The starting design is a 113-residue nanobody with no settled position on its target, immunity protein 45 of a polymorphic toxin system from Cupriavidus. All the structures and binding changes here come from computation, and none has been measured.

Target: MMKIRKLLDIRERSIRYGSVFRVLGKWPYEPLVDFLLVYSPGCDRKSNLVVSTGHKAGLIMERLPLESSLEHGANGISTKWAISNWDEWIYPDCPIEDVFVID

Starting nanobody: EVQLVESGGGVVQPGGSLRLSCVASRITSSINAMAWYRQTPGNQRDWLATISSRGSTYYADSVKGRFTVSRDNAKNTVYLQMNSLRPEDTALYYCRDLYYDYWGQGTLVTVSS

Predicted structure:
Amino acid sequence: MMKIRKLLDIRERSIRYGSVFRVLGKWPYEPLVDFLLVYSPGCDRKSNLVVSTGHKAGLIMERLPLESSLEHGANGISTKWAISNWDEWIYPDCPIEDVFVID
Amino acid sequence: EVQLVESGGGVVQPGGSLRLSCVASRITSSINAMAWYRQTPGNQRDWLATISSRGSTYYADSVKGRFTVSRDNAKNTVYLQMNSLRPEDTALYYCRDLYYDYWGQGTLVTVSS
Repeated sequence: MMKIRKLLDIRERSIRYGSVFRVLGKWPYEPLVDFLLVYSPGCDRKSNLVVSTGHKAGLIMERLPLESSLEHGANGISTKWAISNWDEWIYPDCPIEDVFVID
Repeated sequence: EVQLVESGGGVVQPGGSLRLSCVASRITSSINAMAWYRQTPGNQRDWLATISSRGSTYYADSVKGRFTVSRDNAKNTVYLQMNSLRPEDTALYYCRDLYYDYWGQGTLVTVSS
């Protein structure tokens, strides 16, 4: 069963690949849009966010820096990093208190 | 589990106004971003308006300027003020918690002369 929680309420150290950030979108996205966290082996930036809903589905919206992971070989990105870096790296058009994670 | 109950629907003449309410109960925290939809028979539910947790509002082009969404967090309630109503606004109106699959049962609005 998938869990839906506010990003700010997540207590786990990492957000695993396959998790979804569900956010309030501004144009060119729909009013509600999902960003899927994926692992992309063979790339310098291995953690990527892909739009997974709406007419922009399939777009790589961000390639996250190496600092987003807790350690080499991690199964996701650091929760602390995602929270601290939401505005700089992910999607500042959605205030962090309106961000939900589905995993 | 969260329960959403819409109210305020009814019959009104073209050009009239109605205010819909959506009360959330059985919640453990304040309500999240909420949205209003409407549905006519045989059609999908159409998004109308969204209000964020901080009160920012977003509208579909079809209702912009006529409808206003607002919230009262102390009452766990979201409102839809509908002005300048037209016969094409006749529909069953639903509120939705955007992040969960929670919908109310709807409130019927009929606009006819």

Numbering runs straight along each chain, without an antibody scheme. Mutations are always in the binder.

Round 1 changes Y to D at position 100 in CDR3, where the tyrosine has no contacts we can trust. With this mutation, the binder is predicted to bind about as before. It still doesn't settle anywhere, so we learn little about the position, and Y100 stays.

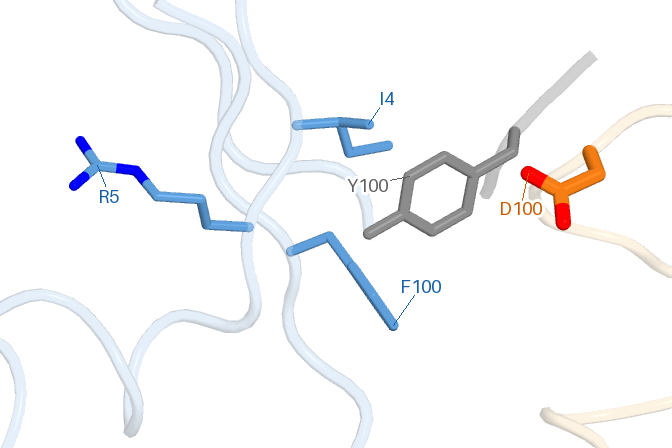
Y to D at 100 near target I4, R5 and F100, with the old side chain gray, the new one orange and target residues blue. Here and below, any dashes link polar atoms that lie close in one sampled model; the text goes by what most predictions agree on, which may be fewer bonds.

Round 2 changes S to R at position 56 in CDR2, again with no reliable contacts to start from. Here's the deal: predicted binding is better. R56 hydrogen bonds to the backbone of target D93, probably because arginine can reach where serine cannot. This becomes the current lead.

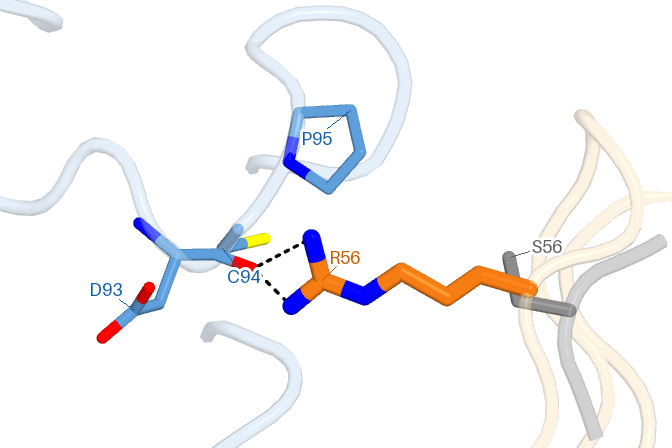
S to R at 56, with target D93, C94 and P95.

Round 3 changes Y to K at position 99 in CDR3. The tyrosine rests against target R22, L24, L32 and F100 and hydrogen bonds to the backbone of D98. This variant probably binds far worse. The model can no longer place it, plausibly because a positive charge suits neither the greasy patch nor the neighboring R22.

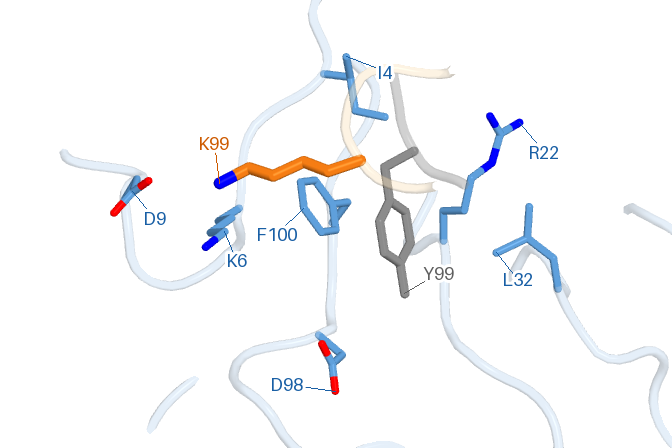
Y to K at 99, laid onto the earlier design's pose, with target R22, L32, D98 and F100.

Round 4 changes the same tyrosine, Y to I at position 99. Per the model, this greatly boosts affinity. I99 sits against target F100 and makes a backbone hydrogen bond to R22. The binder shifts, bringing its Y58 onto target K26, R96 onto L32 and L98 onto L24, while S53 loses a backbone hydrogen bond to target D98. A more compact hydrophobic residue may let the surrounding loops seat better. The current lead now carries R56 and I99.

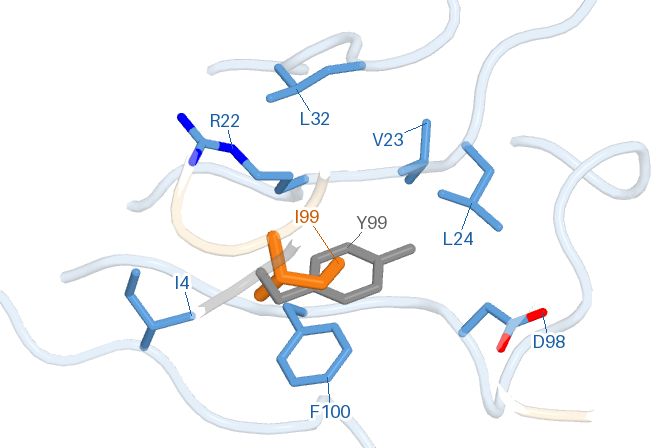
Y to I at 99, with target R22, L24, L32 and F100.

Round 5 changes L to T at position 98 in CDR3, where leucine nestles against target L24 and P31. This binder should bind much less tightly than the current lead. It loses its defined placement, likely because threonine is too short and polar for that hydrophobic spot.

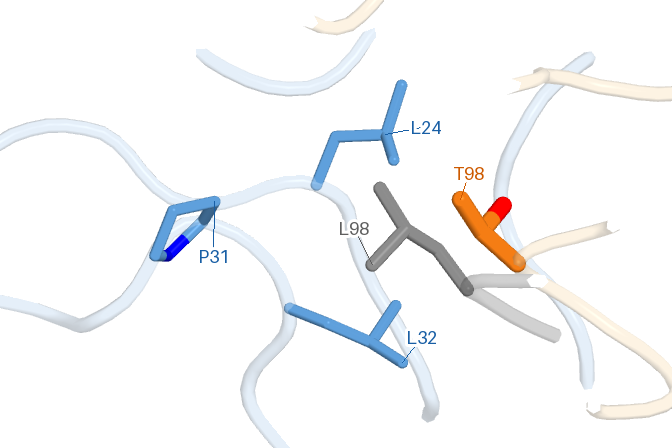
L to T at 98, with target L24, P31 and L32.

Round 6 changes I to L at position 99, the residue that touches target F100 and bonds through its backbone to R22. The swap makes predicted binding much weaker, and no dependable pose remains. These side chains are isomers, so shape seems to matter. Isoleucine branches closer to the backbone, which may help hold the loop in place.

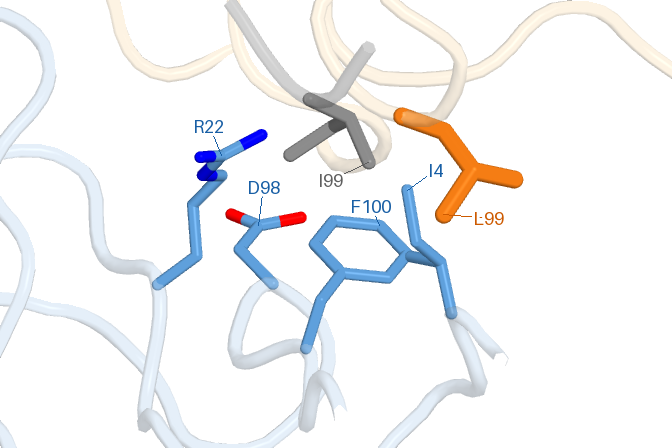
I to L at 99, with target I4, R22, D98 and F100.

Round 7 changes Y to F at position 58 in CDR2, where the tyrosine lies against target K26. With phenylalanine in place, the binder is expected to hold on far more loosely. Its position becomes uncertain. Only the hydroxyl is gone, so that group appears important, though the K26 contact doesn't explain why.

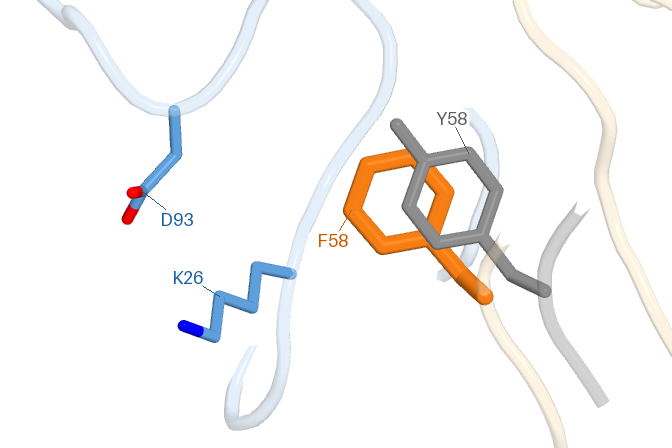
Y to F at 58, with target K26 and D93.

Round 8 changes I to Q at position 99, replacing the side chain next to target F100. The model's verdict is much worse binding, with no stable arrangement. A flexible, polar glutamine is presumably a poor substitute for isoleucine against an aromatic ring.

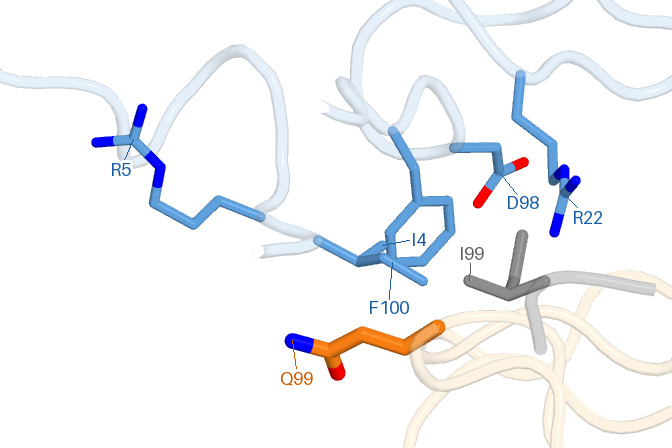
I to Q at 99, with target I4, R22, D98 and F100.

Round 9 changes R to S at position 96 in CDR3, where arginine leans on target L32. The variant probably binds far worse. S96 makes no lasting contact, and the binder moves, pulling Y58 off target K26 and L98 off L24 and P31. Hydrogen bonds appear from the S53 backbone to target D98 and from R56 and Y58 to the target's D93 backbone, but they don't compensate. Arginine's long stem likely supports the arrangement that lets the other residues pack.

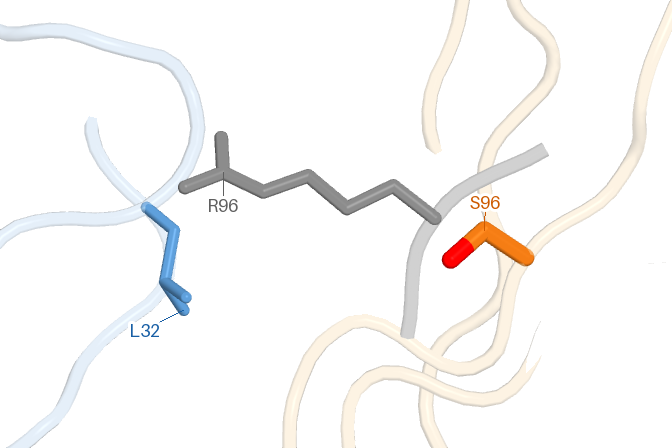
R to S at 96, with target L32.

Round 10 changes L to N at position 98, the leucine touching target L24 and P31. The model says this sharply lowers affinity, and it cannot settle on a pose. Asparagine has roughly leucine's outline, so its polar amide is the likely problem.

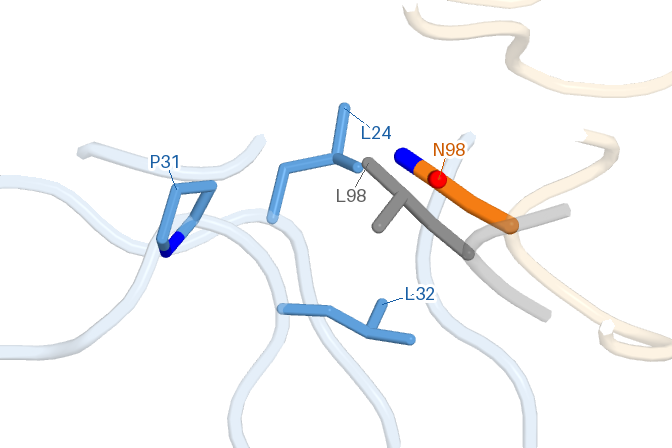
L to N at 98, with target L24, P31 and L32.

Round 11 changes L to V at position 98, at that same contact. This binder should bind much more weakly than the current lead. Again there is no clear binding position. Valine is hydrophobic but shorter, suggesting that the site also needs leucine's reach and shape.

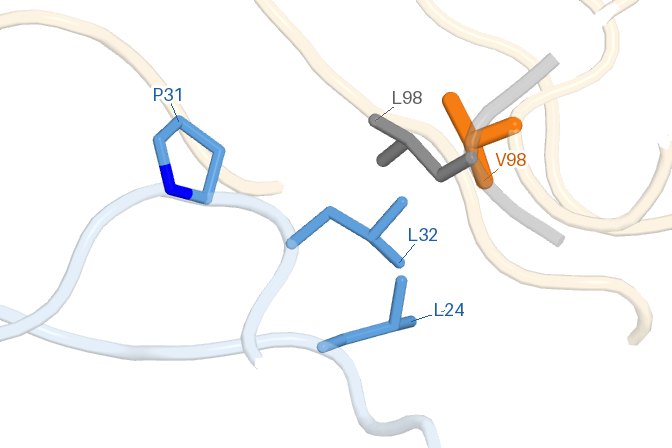
L to V at 98, with target L24, P31 and L32.

Round 12 changes T to A at position 50 in CDR2, where threonine only grazes target P31. The mutation makes computed binding far weaker, and the placement becomes unreliable. So light a contact doesn't account for that, though T50 might brace neighboring binder residues.

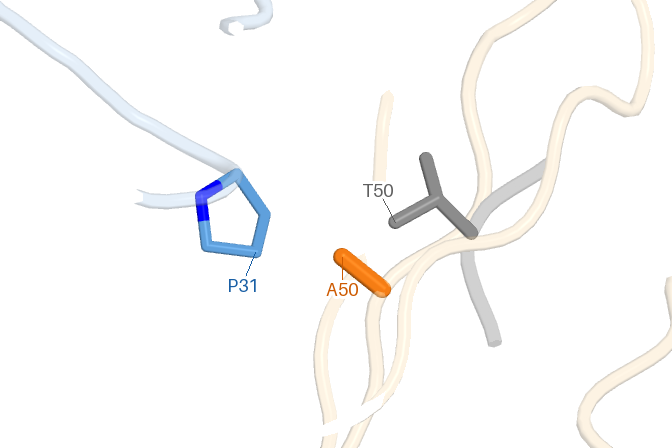
T to A at 50, with target P31.

Round 13 changes D to V at position 101 in CDR3, where aspartate sits against target L32. Once valine goes in, the predicted grip is much looser, with no trustworthy pose. Touching a leucine evidently doesn't mean a position wants a hydrophobic residue.

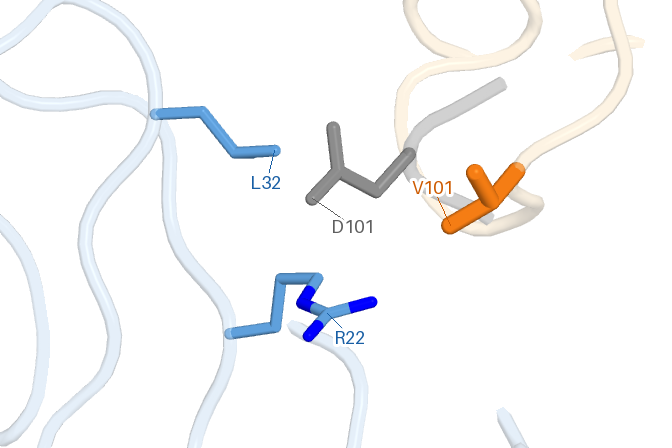
D to V at 101, with target R22 and L32.

Round 14 changes D to L at position 101, at the same L32 contact. Here the prediction is far worse binding, again without a settled pose. Both hydrophobic sizes fare badly, so the carboxylate may matter, perhaps by shaping CDR3 or complementing nearby target R22. Neither role is established.

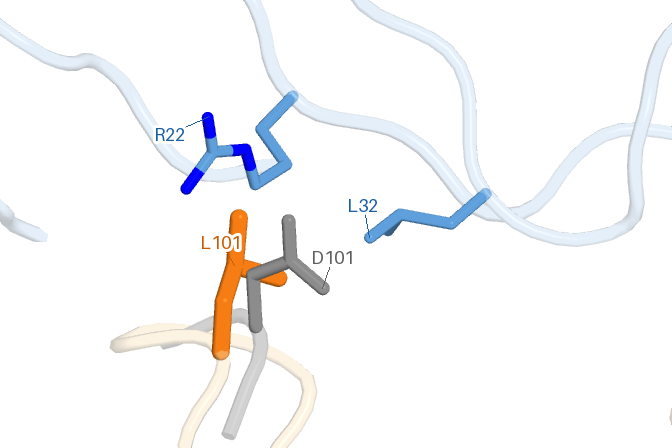
D to L at 101, with target R22 and L32.

Round 15 changes L to E at position 98, next to target L24 and P31. This variant probably binds much worse. The model finds no convincing fit, consistent with the cost of pressing a charge into a nonpolar patch.

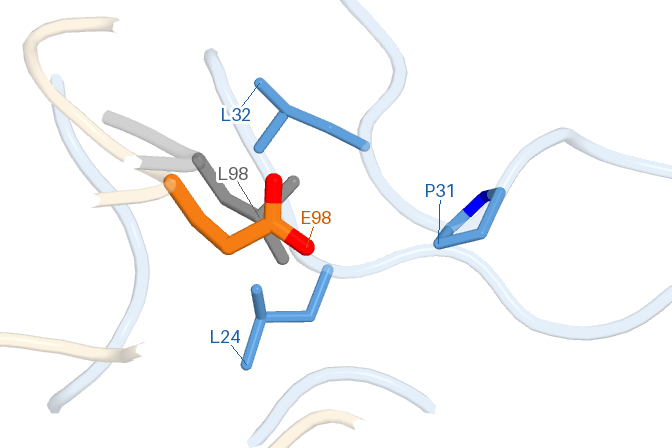
L to E at 98, with target L24, P31 and L32.

Round 16 changes S to T at position 52 in CDR2, where serine just brushes target L24 and D98. Per the model, this raises affinity. T52 makes firm contact with L24, and S53 regains its backbone hydrogen bond to target D98. The added methyl probably fills a small gap, and the mutation is kept.

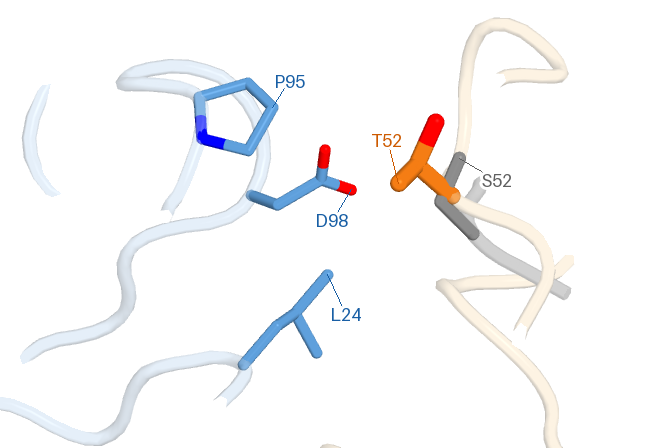
S to T at 52, with target L24, P95 and D98.

The best design combines S to T at 52, S to R at 56 and Y to I at 99. It has a confidently modelled interface and is predicted to bind far better than the start.

Final nanobody: EVQLVESGGGVVQPGGSLRLSCVASRITSSINAMAWYRQTPGNQRDWLATITSRGRTYYADSVKGRFTVSRDNAKNTVYLQMNSLRPEDTALYYCRDLIYDYWGQGTLVTVSS

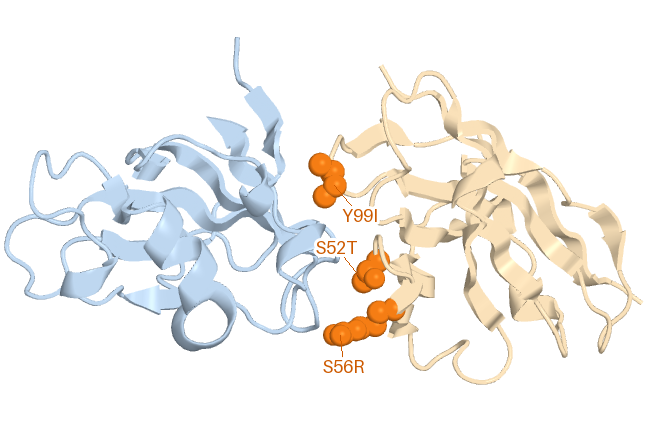
The final complex, with the target pale blue, the binder pale orange and the side chains that differ from the start as orange spheres.

So what does this target want? The predictions favor closely fitted packing across its L24, P31, L32 and F100. The binder covers L24 with A33, T52 and L98, and P31 with L98 and framework W47. Leucine is the favorite at 98, isoleucine at 99 for the F100 contact alongside its backbone bond to R22, and threonine at 52. Long R96 and acidic D101 meet target L32, while Y58, best left with its hydroxyl, meets K26.

Around that core, binder Y100 touches target I4, S53 hydrogen bonds to D98, and R54 forms a salt bridge with E97, although none was probed in this pose. Arginine is favored over serine at 56, even though its D93 bond is not among the final contacts.

The predictions argue against polar or charged replacements at 98 and 99, trimming 50 or 96, and making 101 hydrophobic. Even valine at 98, leucine at 99 and phenylalanine at 58 are costly, so exact side-chain shape and chemistry appear to count here.